# Fitting a minibinder to an acidic face of Rcp1

How does a helical binder hold a surface crowded with negative charge? On the response regulator Rcp1 from Alteromonadales, aspartates and glutamates border a small patch of leucine and tyrosine side chains. Carboxylates are costly to strip of water, so a binder must cover the nonpolar patch while accommodating its charged neighbours.

The target sequence is: MVHHHDLIKQLHSVNYILVADDDFDDQELIRDAFEDNGVMEAKLQFVSDGVELIEKLNSTELLPSLIILDLNMPRKSGKDVLAEMRGAANLKHIPVIMFSTSDSELDIKQCYLLGANSYMTKPSQYHELVDSMKSLLSFWLGTAKLVID

The starting minibinder, 93 residues long, is: DRERRREIRAKARSVRRVIRRAYRFADGPGSEAAILARDAENEIRRLLRRLRSASGGDEFAAARRGFTQAARQIKWQLLAALYEERRRRRRRR

Modelled complex:
């Protein structure tokens, strides 16, 4: 069972959550949904495409503790990003949560086969987005143990 | 209160940008996204009027929270409708 005190302590111990989404309006609202769950802006970073994501992961000393990854992005798709991360010894331990408008059975299966840790579809209502972020935080930052580089 | 009103104006510009995006990219004037955009315009105008008439203190704070929540709800709902319309359009082909 996760206590509120334990979740707050784990939020302070993670490096940051990295969100990859090519839509600025989606990024803004995802940021808002995390804020509604008490996540400070300093714990969130955003990139706008798969090339930017990979470049960041290869150039930073401080790796993200968790990645939320959109499926459809320009230049490099979420599936291509996922496959590349799972092939890289220094990146394959980072949990990757797919967060996409696609609910197709094929997309879901392919992402899991490529090594996604979970697949979440973007909901239609904002309060559901807030609830989705709460569930994600509760499990990945509360219950699950993460590798903190 | 000056900083809080500035933040509200920025949020109003943001939600209006998404409303215009919905009109521009909707699958026609009768589509869900276009209908939601029209309803959203009316709602945002109503909420901003309430903010202007709020006498301050608790009334303004409540109106500000209501506006912020409505703006977030409207923006996400419009984006979701646009994405769903795009997916349906591609499937019809």
């Amino acid at each position: 069972m996760v206590h509120h005190h334990d979740l707050i302590k784990q939020l302070h111990s993670v490096n940051y959550i990295l969100v990859a989404d090519d839509d600025f309006d989606d990024q803004e609202l995802i940021r808002d949904a995390f804020e509604d769950n008490g996540v400070m802006e300093a714990k969130l970073q955003f990139v706008s495409d798969g090339v930017e994501l990979i470049e960041k992961l290869n150039s930073t000393e401080l790796l993200p503790s968790l990645i939320i990854l959109d499926l459809n992005m320009p230049r490099k798709s979420g599936k291509d990003v996922l496959a590349e991360m799972r092939g890289a010894a220094n990146l394959k331990h980072i949990p990757v949560i797919m967060f996409s408008t696609s609910d197709s059975e094929l997309d879901i299966k392919q992402c899991y086969l490529l090594g996604a840790n979970s697949y979440m579809t973007k909901p239609s209502q904002y309060h559901e987005l807030v609830d989705s972020m709460k569930s994600l935080l509760s499990f990945w930052l509360g219950t699950a143990k993460l590798v903190i580089d | 209160d000056r900083e809080r009103r500035r933040e509200i104006r920025a949020k109003a510009r943001s939600v209006r940008r998404v409303i215009r995006r919905a009109y521009r990219f909707a699958d026609g004037p009768g589509s869900e996204a276009a209908i939601l955009a029209r309803d959203a315009e009316n709602e945002i105008r109503r909420l901003l009027r309430r903010l202007r008439s709020a006498s301050g203190g608790d009334e303004f704070a409540a109106a500000r929270r209501g506006f912020t929540q409505a703006a977030r709800q409207i923006k996400w709902q419009l984006l979701a409708a646009l994405y769903e319309e795009r997916r349906r359009r591609r499937r019809r082909r």

All structures and outcomes here are computed predictions rather than measurements, and real binding may differ. Each variant is made from the best design so far, called the template.

## Helices 1 and 3 along the acidic surface

Would A10R/Y83S help or hurt the interaction with the target? It is predicted to hurt badly. In the template, binder Ala10 has no lasting contact, while Tyr83 hydrogen-bonds to target Asp23 and Asp26 and rests against Thr101. The variant cannot be placed reliably on the target, and neither substitution can be blamed separately. The starting design remains the template.

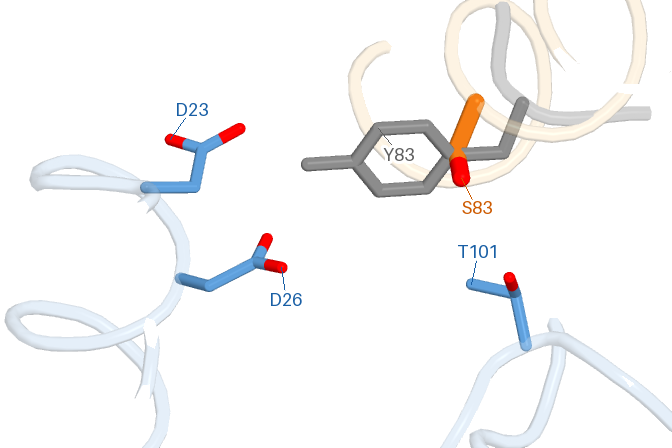
Y83S overlaid on the earlier pose, with the old side chain gray, the new one orange, and target Asp23, Asp26 and Thr101 blue. In every panel, a dashed line is a polar contact in that particular model; the text follows the consensus of the predictions, so the two can differ.

Would S14D/R72K hurt the binder's grip? Yes, predicted binding weakens greatly. Binder Ser14 hydrogen-bonds to target Glu28, and Arg72 forms salt bridges with target Asp32, Glu35 and Asp36. An aspartate facing Glu28 could be repelled, but with two substitutions and no dependable structure, that is only an inference.

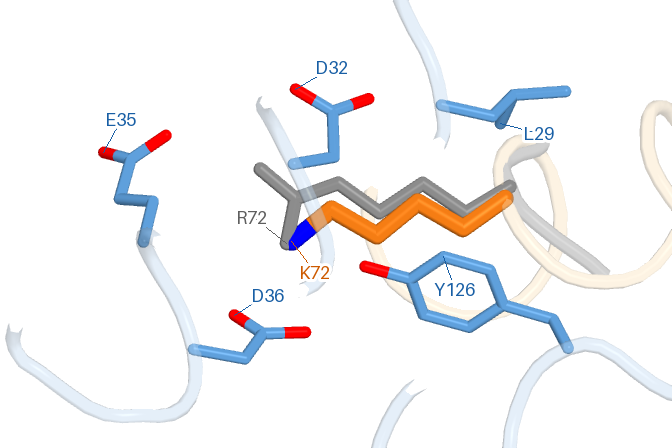
R72K overlaid on the earlier pose, near target Leu29, Asp32, Glu35, Asp36 and Tyr126.

Does A80R improve complementarity at the interface? Yes, modelled binding improves, and this variant becomes the template. Binder Ala80 touches only target Ser124. Arginine keeps that contact, lies against target Lys122 and forms a salt bridge with Asp26. The new charge pair apparently outweighs both the nearby positive lysine and the loss of binder Tyr83's contacts with Asp26.

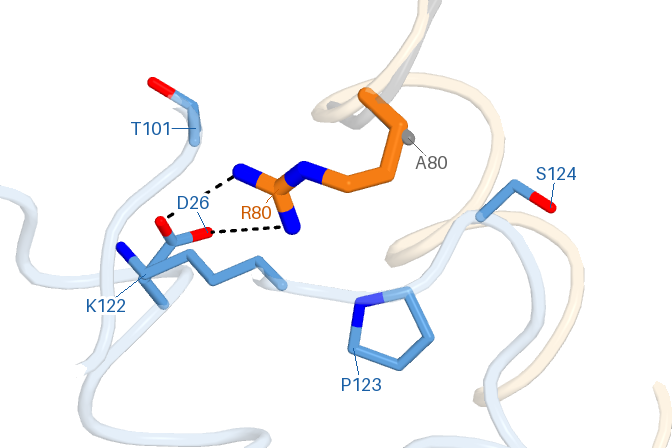
A80R among target Asp26, Thr101, Lys122, Pro123 and Ser124.

Is R72S/L79F going to bind the target worse? Yes, far worse by prediction, with no trustworthy placement. Binder Arg72 lies across target Leu29 and Tyr126 while pairing with Asp32 and Asp36, and binder Leu79 touches target Asp25. Serine may be too short for the first role, or phenylalanine too bulky for the second.

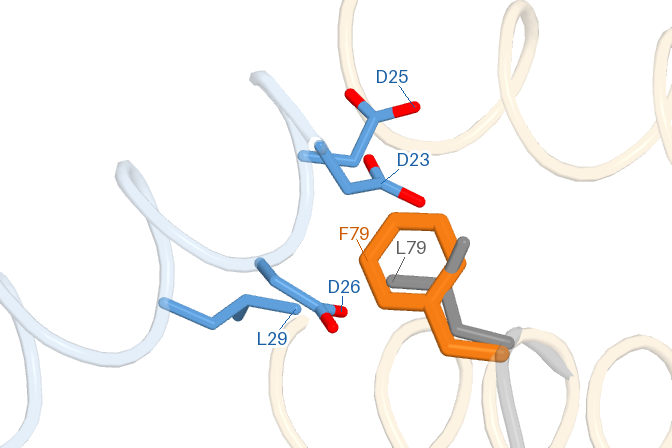
L79F overlaid on the earlier pose, beside target Asp23, Asp25, Asp26 and Leu29.

## Helix 1 and its partners on helix 3

Is K11L expected to enhance or reduce affinity? It is expected to reduce it sharply, and the template keeps its lysine. Binder Lys11 has no persistent partner on the target, yet the variant lacks a well-defined binding position. The contacts do not explain this result.

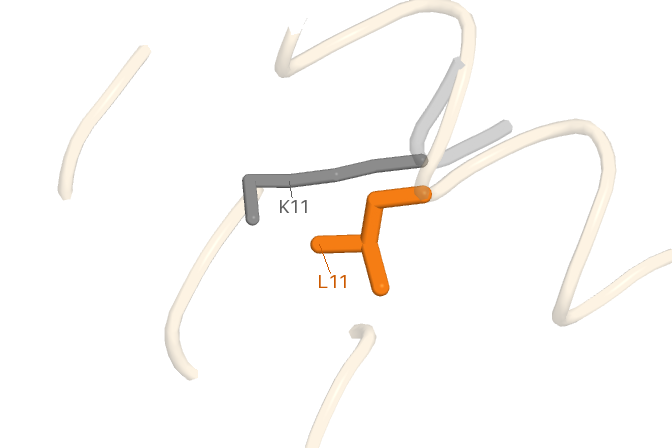
K11L overlaid on the earlier pose, with no target residue close enough to draw.

If the template acquires K11L/R72K, which way would binding move? Upward, according to the prediction, and both substitutions are carried forward. Binder Leu11 makes no regular target contact. Lys72 stays against target Asp32 and Tyr126 and keeps the Asp36 salt bridge, but gives up arginine's bridge to Asp32 and contact with Leu29. Binder Arg80 also stops leaning on target Lys122.

These losses do not account for a gain. Each substitution has already appeared in a much poorer variant, so their effects seem to depend on the surrounding sequence.

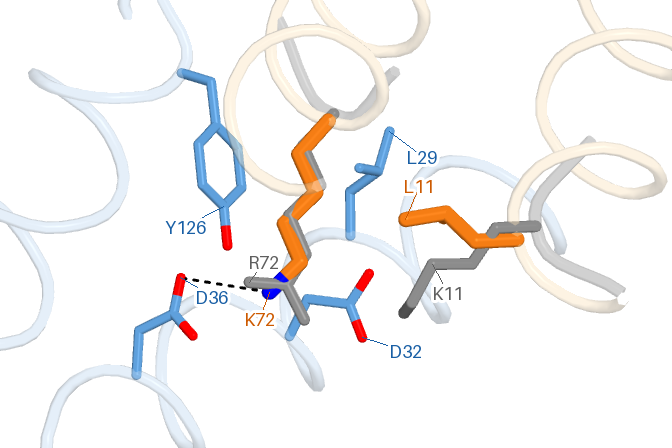
K11L/R72K, with target Leu29, Asp32, Asp36 and Tyr126.

Would R21S/K72R help or hurt? It hurts predicted binding greatly. Binder Arg72 regains target Leu29 and the Asp32 salt bridge, but Ser21 replaces neither of Arg21's bridges to target Asp23 and Asp25. Binder Arg17 also loses its bridge to target Glu28, and binder Tyr83 its hydrogen bond to Asp23. Abandoning those carboxylates plausibly costs much, although R21S is not tested alone.

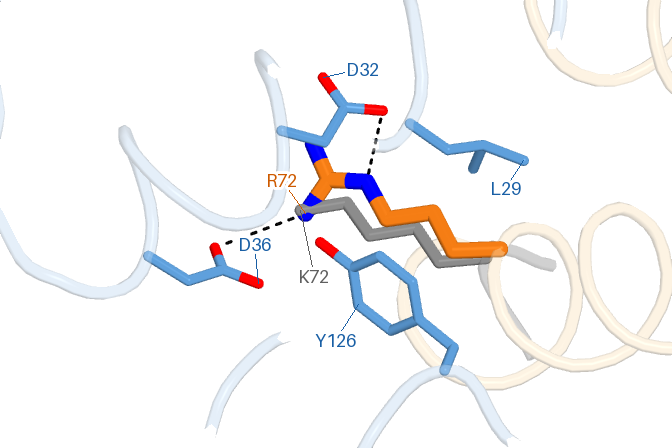
K72R beside target Leu29, Asp32, Asp36 and Tyr126.

Would S14Y/K72S loosen the binder's hold? Yes, the computed loss is large, and no clear arrangement emerges. A bulky ring replaces the binder serine that hydrogen-bonds to target Glu28, while a short serine replaces the lysine that reaches target Asp32, Asp36 and Tyr126. Crowding, lost reach or both could be responsible.

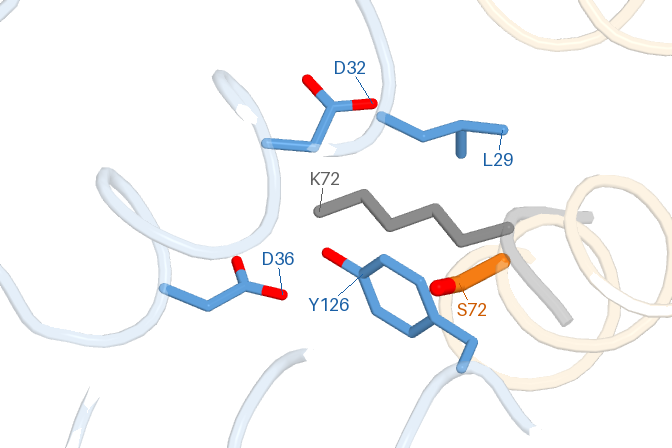
K72S overlaid on the earlier pose, facing target Leu29, Asp32, Asp36 and Tyr126.

## The nonpolar patch and its charged rim

Does W76K/L79R make the surfaces more complementary? No, predicted binding is far worse, and the complex becomes uncertain. Binder Trp76 nestles among target Asp26, Leu29, Lys122, Gln125, Tyr126 and Leu129 and hydrogen-bonds to the Pro123 backbone. Binder Leu79 sits against target Asp25. Extra positive charge might seem suited to an acidic site, but flexible charged chains probably cannot reproduce this fit.

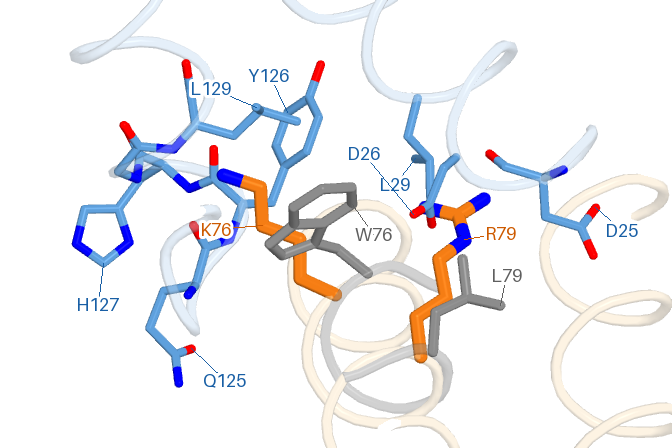
W76K/L79R overlaid on the earlier pose, with target residues including Asp25, Asp26, Leu29, Tyr126 and Leu129.

Is R21Y/K72N going to bind worse? Yes, much worse in the model, which finds no convincing placement. The binder loses two positive charges: Arg21, paired with target Asp23 and Asp25, and Lys72, paired with target Asp36. Tyrosine and asparagine can hydrogen-bond but cannot form salt bridges, which may explain the decline.

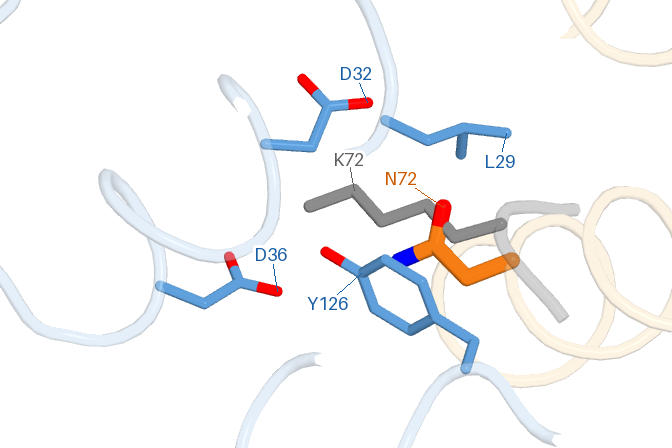
K72N overlaid on the earlier pose, near target Leu29, Asp32, Asp36 and Tyr126.

## Helix 3 against the target's loops

Is Y83S/R87L expected to enhance or reduce affinity? It is expected to enhance it, and both substitutions join the template. Beforehand, binder Tyr83 retains only its hydrogen bond to target Asp23, and Arg87 has no stable partner. Afterwards, Ser83 touches and hydrogen-bonds to target Thr101, and Leu87 rests on target Ser102.

Binder Glu84 also meets Thr101, Arg80 shifts from target Ser124 to Lys122, and binder Lys72 loses its bridge to target Asp36. The pair may let helix 3 settle against the Thr101 loop. Y83S fares badly alongside A10R in the starting design, so context again seems to matter.

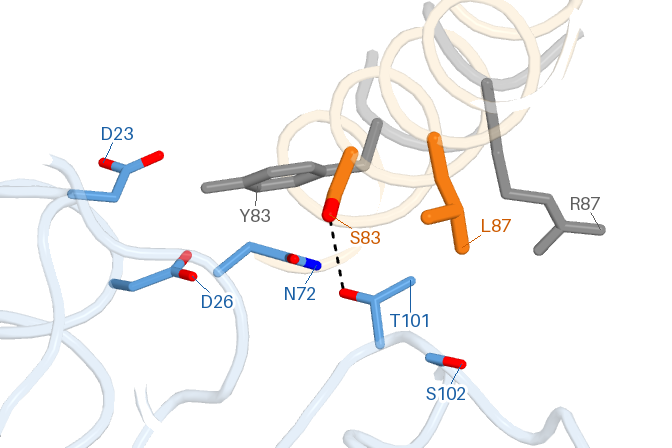
Y83S/R87L with target Asp23, Asp26, Asn72, Thr101 and Ser102.

If the template takes on R80F/R91E, where would binding go? Downward, the prediction suggests. Binder Phe80 touches target Thr101, Pro123 and Ser124 but cannot keep arginine's salt bridge to Asp26. Binder Glu91 loses Arg91's hydrogen bond to target Ser102 and bridge to Asp107, and binder Glu84 leaves Thr101. The ring's new contacts apparently do not repay these combined losses.

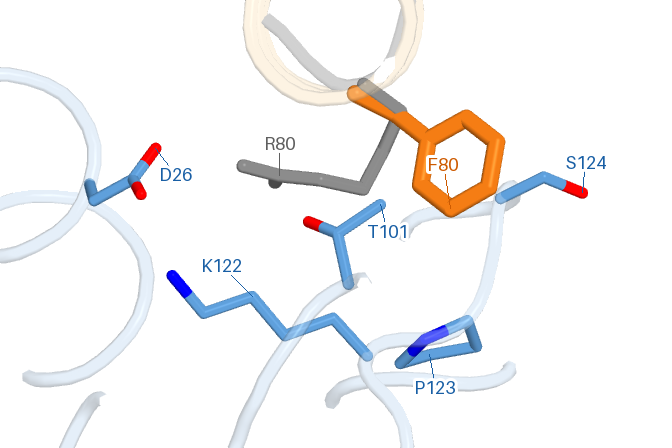
R80F among target Asp26, Thr101, Lys122, Pro123 and Ser124.

Would Q73R/R80V help or hurt the interaction? It is predicted to hurt severely, leaving the binder's position unresolved. Binder Gln73 hydrogen-bonds to target Gln125 and the Tyr126 backbone, a geometry that the longer arginine may not match. Valine cannot replace Arg80's bridge to target Asp26. This variant does not separate the two effects.

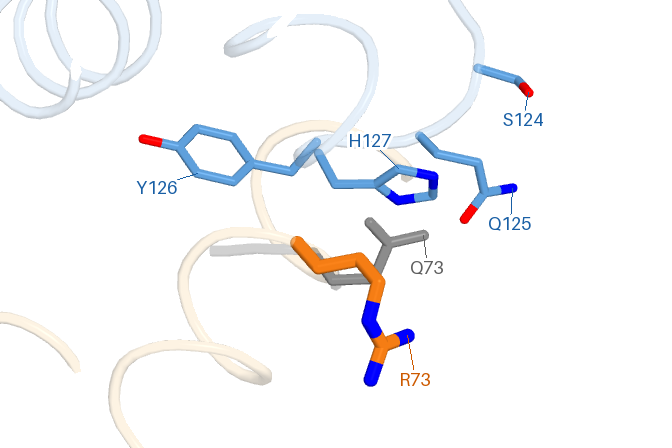
Q73R overlaid on the earlier pose, beside target Ser124, Gln125, Tyr126 and His127.

## The middle of helix 3

Would L79E/L87A weaken the binder's grip? Yes, modelled binding falls steeply, with no reliable bound structure. Glutamate puts a negative charge where binder Leu79 meets target Asp25, and alanine shortens the side chain touching target Ser102. Repulsion and lost surface contact are both reasonable explanations.

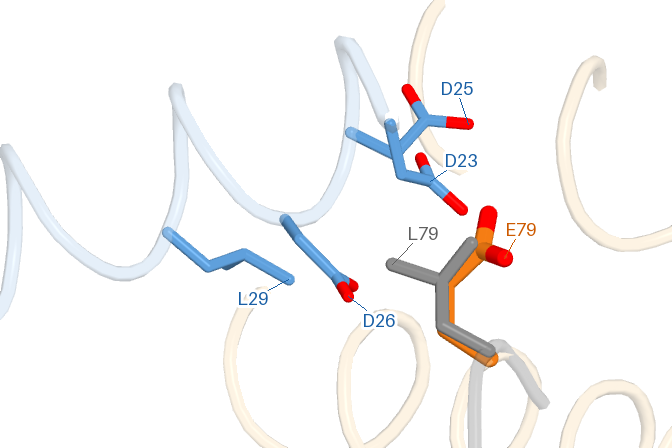
L79E near target Asp23, Asp25, Asp26 and Leu29.

Does R80V alone improve the fit? No, predicted binding worsens greatly, and the binder has no settled position. Valine can neither pair with target Asp26 nor match arginine's reach along Lys122. Lost charge may be only part of the reason, since the starting design docks with alanine here. Valine's branched side chain may also suit the helix poorly.

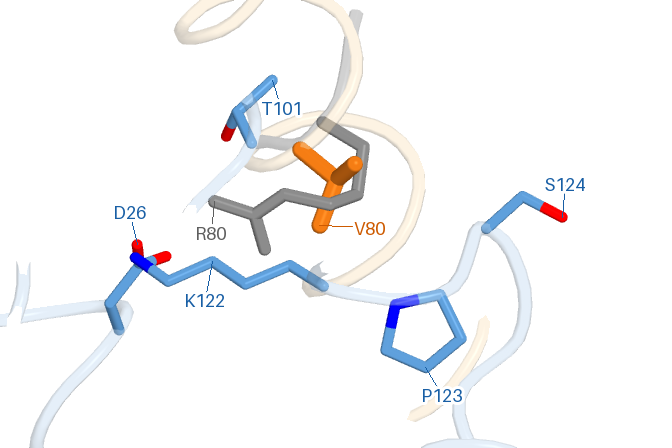
R80V overlaid on the earlier pose, with target Asp26, Thr101, Lys122, Pro123 and Ser124.

Is W76N going to bind the target worse? Yes, far worse by prediction, with no credible complex. Asparagine could in principle donate a hydrogen bond, as binder Trp76 does to the target's Pro123 backbone, but it is too small to span Leu29, Tyr126 and Leu129. This single substitution suggests that the broad indole ring is an anchor.

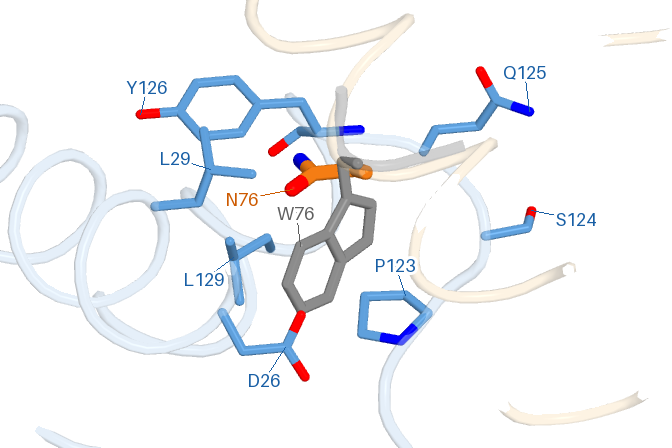
W76N overlaid on the earlier pose, with target residues including Leu29, Pro123, Tyr126 and Leu129.

## The whole interface

The best design carries K11L/R72K/A80R/Y83S/R87L and is predicted to bind far better than the start, with a confidently modelled interface.

Its sequence is: DRERRREIRALARSVRRVIRRAYRFADGPGSEAAILARDAENEIRRLLRRLRSASGGDEFAAARRGFTQAAKQIKWQLLRALSEERLRRRRRR

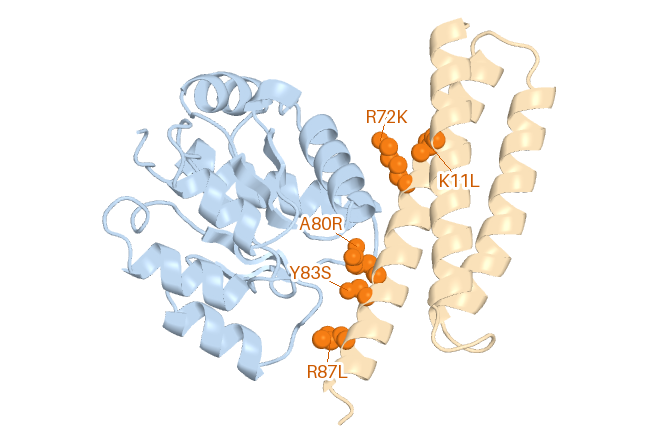
The final complex, with the target pale blue, the binder pale orange and side chains that differ from the start as orange spheres.

What does this target want from a binder? The predictions favor tryptophan at binder position 76 on the nonpolar patch, surrounded by long, positive side chains. Binder Arg80 pairs with target Asp26, while binder Arg17, Arg21 and Lys75 serve the target's Asp23, Asp25 and Glu28. Binder position 72 suits a long, positive chain lying over target Asp32 and Tyr126, with lysine preferred in the company of Leu11.

Toward the target's loops, the favored binder has Gln73 and Arg91 for hydrogen bonds, and Ser83 together with Leu87 against target Thr101 and Ser102. It also keeps Leu79 beside target Asp25. Among contact residues, only Trp76 and Arg80 are supported by single substitutions, so the other preferences are less certain.

The predictions argue against replacing the tryptophan with a polar chain, putting valine at position 80, withdrawing positive partners from the acidic cluster, or facing it with new carboxylates. They also favor judging substitutions in combination, since one that is harmful alone can belong to a better design.